How does a small protein hold on to a surface that is greasy in some places and charged in others? The target, an antitoxin subunit of a toxin-antitoxin system from unclassified Ignavibacteria, poses that problem with a mostly helical site. Its phenylalanine, isoleucine, methionine and leucine side chains call for nonpolar partners, while nearby arginines, lysines and acids reward opposite charges and punish like ones. A binder has to satisfy both demands at once.

Target sequence: MSKEIIAEKIDLILESISIIHERMSKINSADQFVSSPFGIMLLDSIVIRLQIIGEQTKGIDKLDKLLLPKFPSVEWNKIMRLRDLISHHYEDIDYEDIDYEIVFQICKNELPRLTNELQKIKLELRDT

Starting binder sequence: MSLLELVQRVDAIFEEYEAAVEELAALKAEEGEEESSESISSIEARLEKLYEQFQDLMKMFMEGKEVDFDLEEEEEEEEEEEEEEEQ

Predicted complex (target, then binder):
């Protein structure tokens, strides 16, 4: 049915997490996101990848509304809302509007769990 | 511009910036300041240009997203109502 499309979306999410993980390894604290031009570029590059993750997750849920709830260790609604990180709150484009501490915590604490659950979903899709 | 297209362009600029920072550090470490003042200034100008290009790309994307967000919000409400009525 839609299993191939869902698997492709999962692969794109996993790729984005891998790239975010590498970029996170270049800093040790959230404050480094805003302390230099390099840090700001790093933050923005991560935020864009987080938006891909949110959009692809929403796409999976639209294709099969029963799939993600089977794996409740991930807060899927929180993941889907990642697409709002840049556009939240204001009309102008100001780096002060991105909560870089929240971005740091999502990347450090949420993405490893998301990786593990997405790998389980891929295996389940293969078995059926 | 699609989100995947944005990501590819952002990644390319970031990689160029990082490579230029490494090149600058290597030049400063050799014989340092005396030998390569023009080369150092050239790399510093390139870093500034790359940062500006990055910021311009992000502003263009955010401005486009804000317009699409207003339209998308209206359409999503209509689609949700139609899906709920349809079994």
């Amino acid at each position: 049915m839609s299993k191939e499309i869902i698997a492709e979306k999962i692969d794109l999410i996993l790729e984005s997490i891998s790239i975010i993980h590498e970029r996170m390894s270049k800093i040790n604290s959230a404050d480094q996101f805003v302390s230099s031009p390099f840090g700001i570029m790093l933050l923005d590059s991560i935020v864009i990848r987080l938006q891909i993750i949110g959009e692809q997750t929403k796409g999976i849920d639209k294709l099969d509304k029963l799939l993600l709830p089977k794996f409740p260790s991930v807060e899927w609604n929180k993941i889907m809302r990642l697409r709002d990180l840049i556009s939240h709150h204001y009309e102008d484009i100001d780096y002060e509007d991105i909560d870089y501490e929240i971005v740091f915590q999502i990347c450090k604490n949420e993405l490893p769990r998301l990786t593990n659950e997405l790998q389980k979903i891929k295996l389940e899709l293969r078995d059926t | 511009m699609s989100l995947l297209e944005l990501v590819q362009r952002v990644d390319a600029i970031f990689e160029e910036y990082e490579a230029a920072v490494e090149e600058l550090a290597a030049l400063k470490a050799e014989e340092g300041e005396e030998e390569s003042s023009e080369s150092i200034s050239s790399i510093e100008a390139r870093l500034e240009k790359l940062y500006e290009q990055f910021q311009d790309l992000m502003k263009m994307f955010m401005e486009g997203k804000e317009v699409d967000f207003d339209l998308e919000e209206e359409e999503e409400e209509e689609e949700e109502e139609e899906e709920e009525e349809e079994q």

Everything said here about structure or binding is computed: a structure prediction model proposes each complex, and its scoring of the interface supplies each outcome, with no laboratory measurement behind either.

The starting binder lays two helices on the site. Helix 1 brings Leu3, Leu6, Val7, Val10, Asp11, Phe14, Tyr17 and Glu18; helix 2 brings Tyr51, Phe54 and Met58. Helix 3 is strongly acidic. Each step edits the current lead, and only a variant that ranks better replaces it.

## Step 1: L3I/Y17W

What happens when two helix 1 contacts change shape, Leu3 becoming a branched isoleucine and Tyr17 a larger tryptophan? The pair is predicted to boost binding, and becomes the current lead. Binder Ile3 keeps target Gln51 and Ile52 and adds Ile48; Trp17 stays on Phe38 and Met41. The pose also shifts, with Phe14 gaining Ser45 as Val10 lets go of Ser45 and Ile48. Better nonpolar packing is a plausible reason, but the two edits can't be separated.

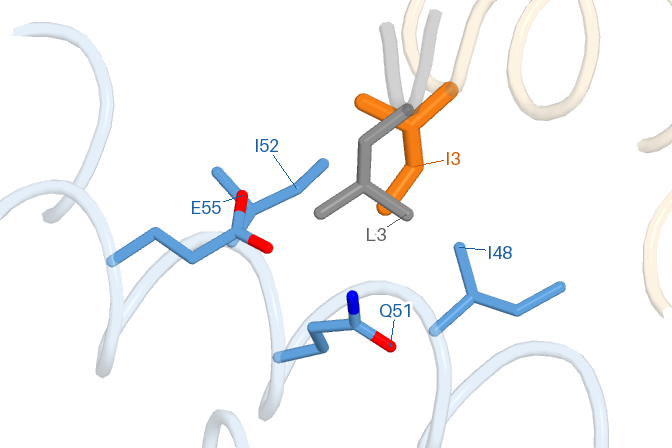
L3I in close-up, with the old side chain in gray, the new one in orange and target residues Ile48, Gln51, Ile52 and Glu55 in blue. The close-ups each come from a single predicted structure, whose polar contacts are dashed; the text goes by what most predictions agree on, which may be fewer bonds.

## Step 2: I3L/E78Y

Does position 3 care which nonpolar side chain it carries? Here Ile3 returns to leucine, while Glu78 on helix 3 becomes tyrosine. The variant ranks worse, so the current lead stays. Leu3 still reaches Ile48, Gln51 and Ile52, and residue 78 has no steady target contact before or after. What does change is the pose: Met58 loses Asp44 and Val10 regains Ser45. The contacts at the edited positions don't explain the drop.

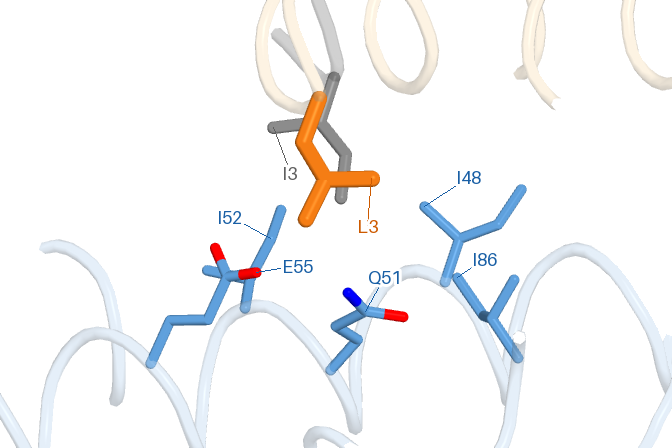
I3L in close-up, with target residues Ile48, Gln51, Ile52, Glu55 and Ile86.

## Step 3: E66A/E86K

What if two of the binder's many acids lose their negative charge, Glu66 in a loop becoming alanine and Glu86 on helix 3 becoming lysine? The change is predicted to be neutral, and the lead is kept. Neither position has a steady target contact in either version. Distance from the target is the likely reason that even a reversal of charge passes almost unnoticed.

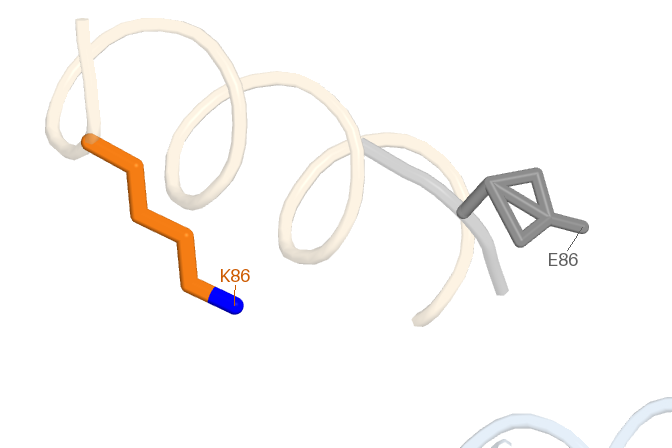
E86K in close-up, the old binder laid onto the new pose, with no target residue near enough to be drawn.

## Step 4: F14L/F54Y

Can the aromatic residues facing the target be altered? In this step Phe14 on helix 1 becomes leucine and Phe54 on helix 2 becomes tyrosine. Together they are predicted to be strongly deleterious, and the lead stands. Phe14 touches target Arg23, Phe38, Met41, Leu42 and Ser45; Leu14 loses Ser45. Tyr54 keeps Met41 and Asp44 and even gains a hydrogen bond to Asp44. Leucine's smaller, non-aromatic side chain may fill the site less well, though the blame can't be divided here.

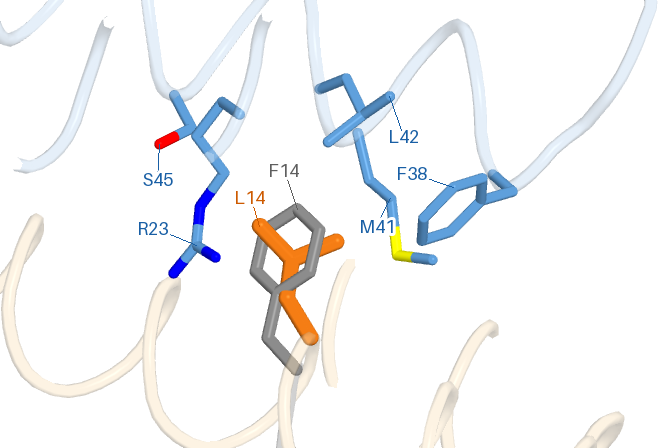
F14L in close-up, with target residues Arg23, Phe38, Met41, Leu42 and Ser45.

## Step 5: F14Y/Y51I

Suppose position 14 keeps its ring but gains a hydroxyl, while Tyr51 on helix 2 gives up its ring for isoleucine. What then? This is a far poorer predicted binder, and the lead remains. Tyr14 holds Arg23, Phe38 and Leu42 but loses Met41 and Ser45. Ile51 holds Pro37 and Met41 but loses Ile40. One possible reason is that the added hydroxyl sits poorly among nonpolar neighbors, but the loss at position 51 may matter as much.

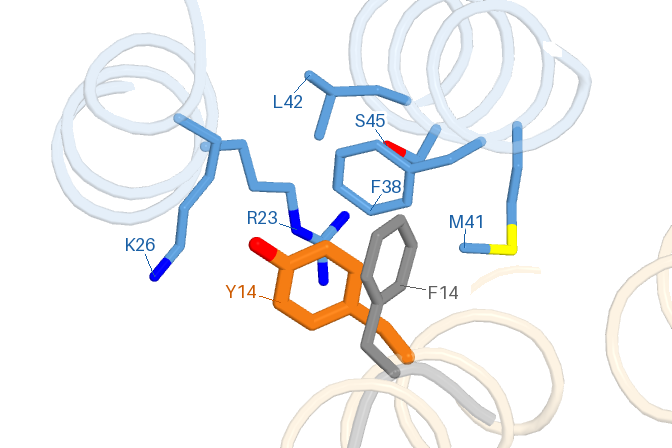
F14Y in close-up, with target residues Arg23, Lys26, Phe38, Met41, Leu42 and Ser45.

## Step 6: E75R/E79L

How much does the acidic character of helix 3 matter at positions 75 and 79, when one glutamate becomes arginine and the other leucine? The pair ranks about level with the current lead, which is therefore retained. None of these side chains, old or new, makes a steady target contact. With nothing to gain or lose directly, a flat result is what one would expect.

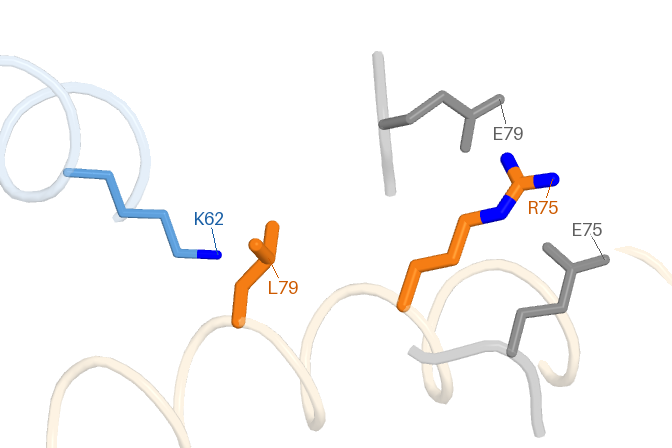
E75R and E79L in close-up, the old binder laid onto the new pose, with target residue Lys62.

## Step 7: E84D/E86Q

And further along helix 3, what do gentler edits do, with Glu84 shortened to aspartate and Glu86 neutralized to glutamine? They are predicted to be neutral, so the lead does not change. Both positions lack steady target contacts throughout. Glu86 has now been replaced by lysine and by glutamine, each time alongside another edit and each time with little effect, which suits a residue pointing at no particular partner.

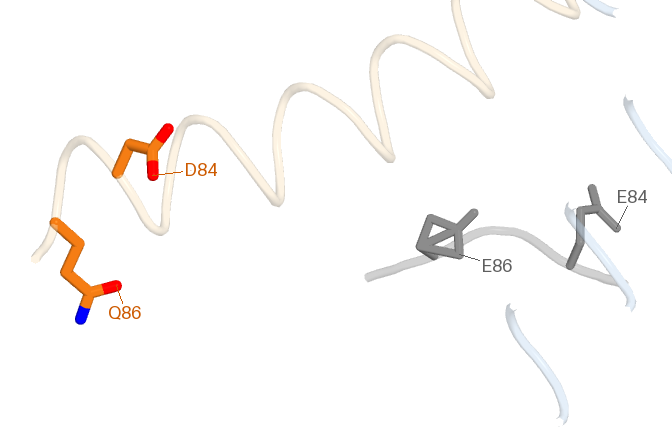
E84D and E86Q in close-up, the old binder laid onto the new pose, with no target residue near enough to be drawn.

## Step 8: Q55F/K65S

Is more nonpolar contact always welcome? On helix 2, Gln55 becomes phenylalanine and Lys65 becomes serine. The result is predicted to diminish binding by a large margin, and the lead survives. Yet Phe55 gains contacts with target Ile40 and Met41, where Gln55 had none. Lys65 gives up only slight contact with Gln51 and Ile86. The pose shifts too. The listed contacts don't account for so large a fall; they do show that an added contact is no guarantee of a better rank.

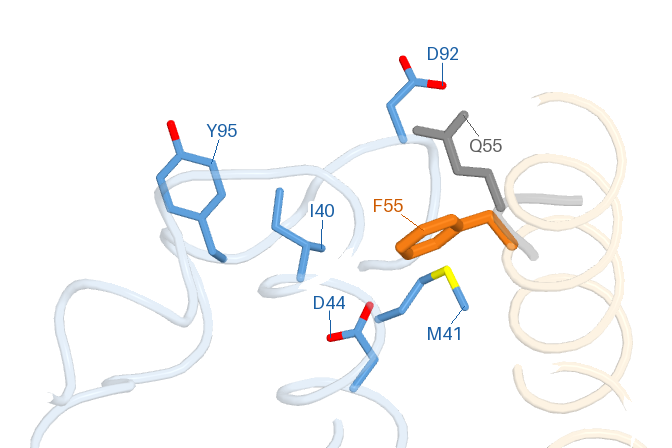
Q55F in close-up, with target residues Ile40, Met41, Asp44, Asp92 and Tyr95.

## Step 9: V7I/D11M

Must helix 1 keep its salt bridges? Val7 grows into isoleucine, and Asp11, which pairs with target Arg23 and Arg49, becomes uncharged methionine. The exchange is predicted to be neutral, and the lead holds its place. Met11 only grazes Ile19, Arg23 and Arg49. Meanwhile Ile7 adds Ile52 to its contact with Arg49, and after a shift in pose Phe61 reaches Ile48 and Gln51. New nonpolar contact may be offsetting the lost charge pairing.

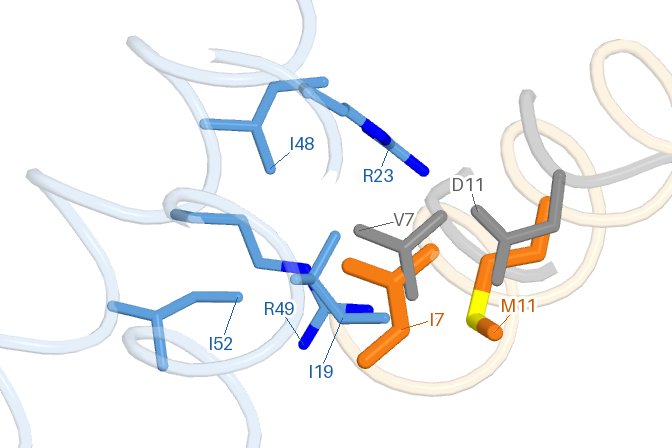
V7I and D11M in close-up, with target residues Ile19, Arg23, Ile48, Arg49 and Ile52.

## Step 10: I3T/L6W

What if one end of helix 1 is reworked, with Ile3 turned into the more polar threonine and Leu6 into bulky tryptophan? The variant ranks far worse and is set aside. Thr3 keeps only Ile52, losing Ile48 and Gln51. Trp6 has no steady target contact, whereas Leu6 packs against Ile48. Both edited positions thus let go of Ile48, and that lost nonpolar contact is a likely reason. Phe61's new contact with Ile48 evidently doesn't compensate.

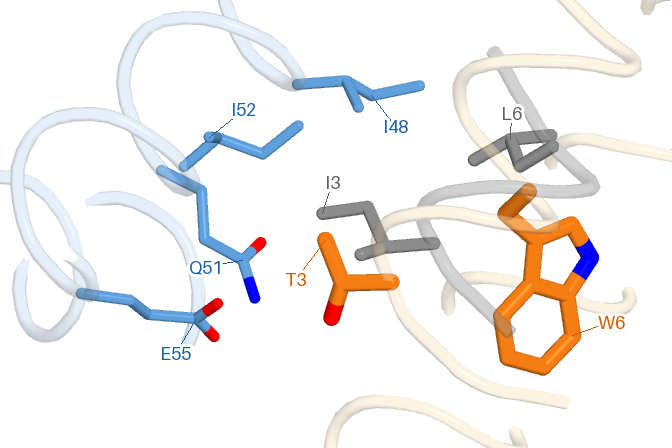
I3T and L6W in close-up, with target residues Ile48, Gln51, Ile52 and Glu55.

## Step 11: F14G/E82R

What remains if Phe14 loses its side chain altogether, becoming glycine, while Glu82 on helix 3 becomes arginine? Far less, by prediction: this is a much poorer predicted binder, and the lead stays put. The model cannot place the variant on the target with confidence, so there are no new contacts to read. Glu82 had no steady contact to lose. Removing the large ring that met five target residues is the more plausible cause, though the pairing leaves some doubt.

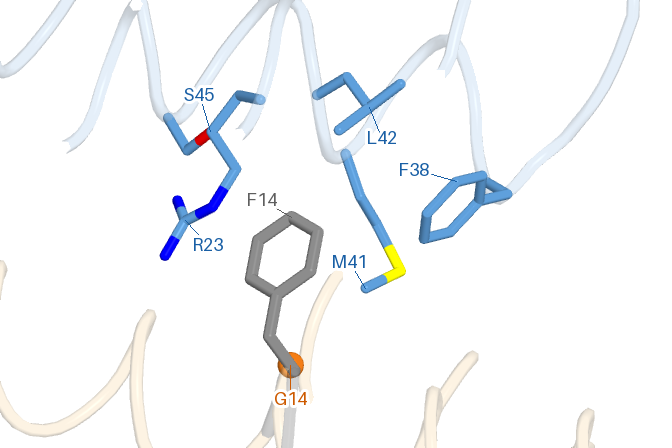
F14G in close-up, the variant laid onto the earlier design's pose, with target residues Arg23, Phe38, Met41, Leu42 and Ser45.

## Step 12: Y51H/E85D

Will a different ring serve at position 51? Tyr51 becomes histidine, which is smaller and more polar, and Glu85 on helix 3 becomes aspartate. The pair is predicted to be strongly deleterious, leaving the lead in place. His51 stays on Pro37 and Met41 but loses Ile40, the same contact that isoleucine lost here. Residue 85 makes no steady contact either way. Weaker nonpolar packing at position 51 is the likelier explanation.

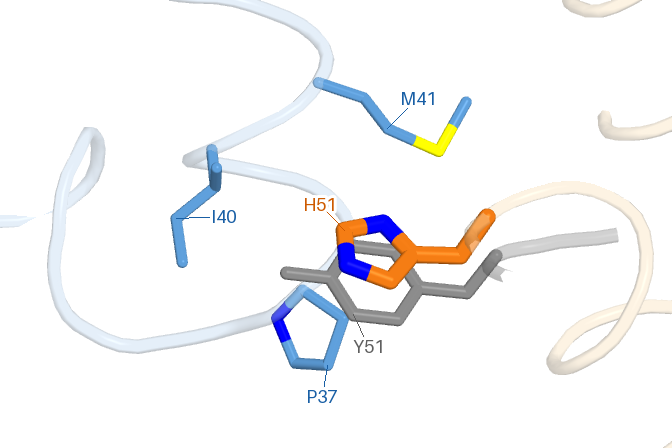
Y51H in close-up, with target residues Pro37, Ile40 and Met41.

## Step 13: F69L/E84L

Does the loop's Phe69 need its ring? It becomes leucine, while Glu84 on helix 3 also becomes leucine. The two edits are predicted to be neutral, so the lead continues. Leu69 keeps the one contact Phe69 has, with target Ser87, and position 84 has no steady contact in either version. A preserved contact and a distant edit fit the flat outcome.

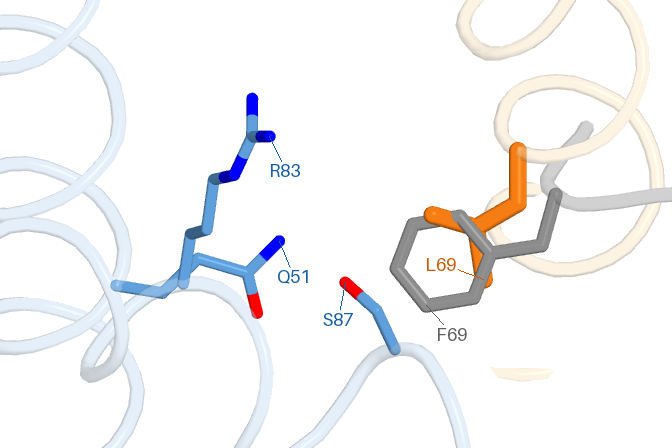
F69L in close-up, with target residues Gln51, Arg83 and Ser87.

## Step 14: I3S/F14M

Can flexible methionine stand in for Phe14, with Ile3 cut down to small, polar serine in the same variant? The combination ranks worse, and the lead is unchanged. Met14 retains Arg23, Met41 and Leu42 but drops Phe38 and Ser45; Ser3 retains only Ile52. Glu18 picks up Phe38 and is no longer close to the like-charged Glu22. Reduced nonpolar contact at both positions is a reasonable inference, with no way to apportion it.

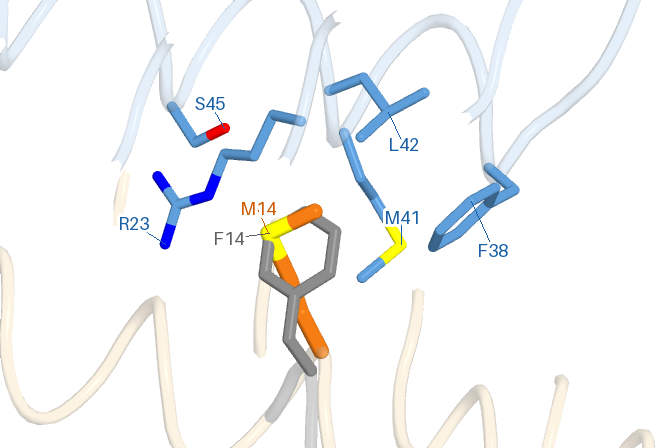
F14M in close-up, with target residues Arg23, Phe38, Met41, Leu42 and Ser45.

## Step 15: E18Q/F54Y

What does Glu18 contribute, and can Phe54 carry a hydroxyl when Phe14 is left alone? Glu18 on helix 1 becomes neutral glutamine and Phe54 becomes tyrosine. Binding is predicted to diminish greatly, so the lead persists. Gln18 only brushes Lys26, where Glu18 forms a salt bridge. Tyr54 again keeps Met41 and Asp44 and adds its hydrogen bond to Asp44, while Met58 loses Asp44. The lost charge pairing may contribute, but the harm can't be assigned to either edit.

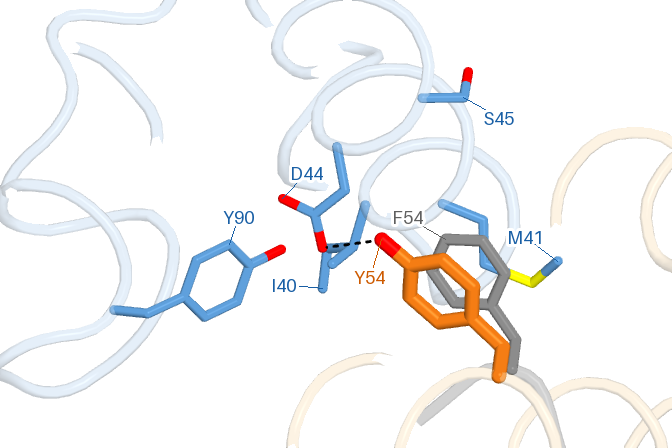
F54Y in close-up, with target residues Ile40, Met41, Asp44, Ser45 and Tyr90.

## Step 16: Y51F/M62R

What if Tyr51 simply sheds its hydroxyl, becoming phenylalanine, while Met62, also on helix 2, becomes arginine? This variant is a better predicted binder and becomes the current lead. Phe51 keeps Pro37, Ile40 and Met41. Arg62 trades Met62's contact with Tyr90 for a slight one with Asp44. The pose shifts: Phe69 gains Glu55 and Ile3 loses Ile48. A less polar ring may suit the nonpolar surface under position 51, but M62R could share the credit.

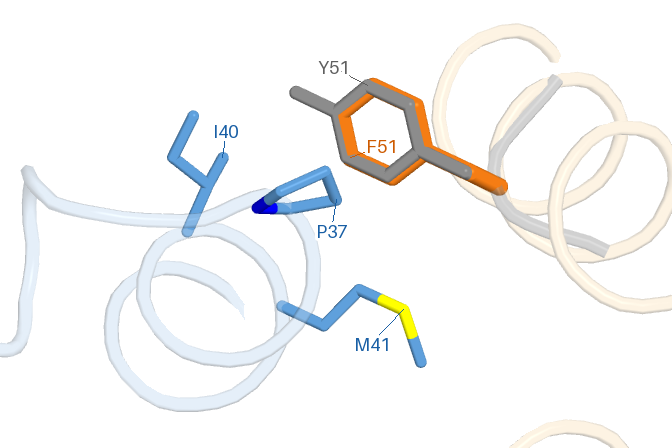
Y51F in close-up, with target residues Pro37, Ile40 and Met41.

## Step 17: F14Y/E75R

On this new lead, does tyrosine at position 14 fare any differently when its partner is Glu75 turned to arginine? It ranks far worse, and the lead stays. Tyr14 again loses Met41 and Ser45, and Phe51 lets go of Met41 as the pose shifts. Residue 75 touches nothing steadily, and the same E75R edit sat in a neutral pair earlier. That points to the added hydroxyl at position 14 as the probable source of the harm.

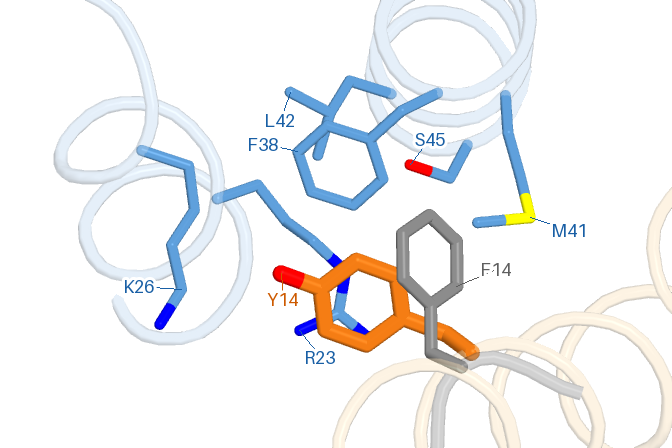
F14Y in close-up, with target residues Arg23, Lys26, Phe38, Met41, Leu42 and Ser45.

## Step 18: F14Y/W17Y

And if both helix 1 aromatics become tyrosine, Phe14 and Trp17 together? The variant is predicted to be deleterious, though less severely than the previous one, and the lead is kept. Tyr14 shows its familiar loss of Met41 and Ser45. Tyr17 keeps both of Trp17's contacts, Phe38 and Met41, and Glu18 gains Phe38. Position 14 again looks like the likelier weak point; whether tryptophan truly beats tyrosine at position 17 stays open.

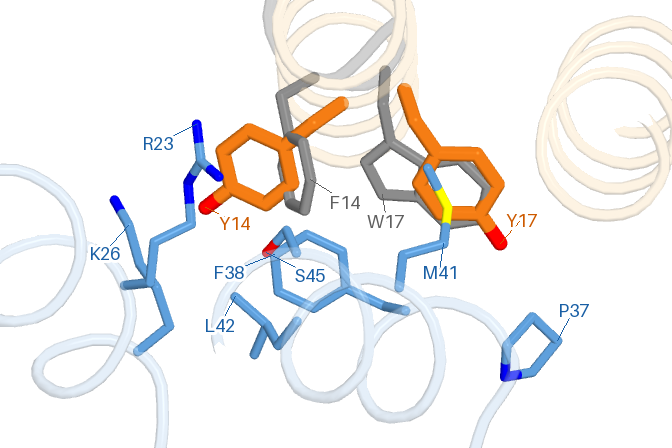
F14Y and W17Y in close-up, with target residues Arg23, Lys26, Pro37, Phe38, Met41, Leu42 and Ser45.

## What this target wants from a binder

The best design overall is the one from step 16, which carries L3I, Y17W, Y51F and M62R and ranks far better than the start.

Final binder sequence: MSILELVQRVDAIFEEWEAAVEELAALKAEEGEEESSESISSIEARLEKLFEQFQDLMKMFREGKEVDFDLEEEEEEEEEEEEEEEQ

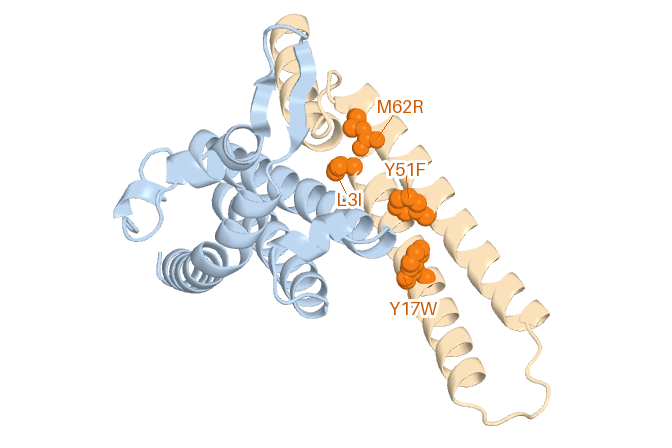
The whole final complex, target in pale blue and binder in pale orange, with the side chains that differ from the start shown as orange spheres.

So which positions carry the interface? The predictions point first to position 14, where phenylalanine meets Arg23, Phe38, Met41, Leu42 and Ser45. Leucine, methionine, tyrosine and glycine all rank lower there, always alongside another edit. A large, purely nonpolar ring is favored.

Position 51 favors a nonpolar aromatic over Pro37, Ile40 and Met41: phenylalanine sits in the best design, while isoleucine and histidine appear in much poorer variants. Phe54 is best left alone, since tyrosine there features in two large losses despite its extra hydrogen bond, though neither isolates it. At position 3, isoleucine is favored over leucine, threonine and serine, again with partners clouding the case. Leu6 suits Ile48, and tryptophan there is a risk. Position 17 accepts a large aromatic, without a settled choice between tryptophan and tyrosine.

Charge plays a supporting part. Glu18 pairs with Lys26 and is worth keeping, though its own weight is unproven. Asp11 pairs with Arg23 and Arg49, yet its loss is tolerated when Val7 becomes isoleucine. Glu77 pairs with Lys62 in the final design, while Asp70 lies near the like-charged Glu55, a possible weakness that no step tests.

What should be avoided? The predictions disfavor polar or undersized side chains at position 14, and they advise caution about adding bulk at position 55, where new contacts came with a much worse rank. Positions 66, 75, 79, 84 and 86, which lack steady target contacts, tolerate the changes tried and offer freedom to adjust other properties.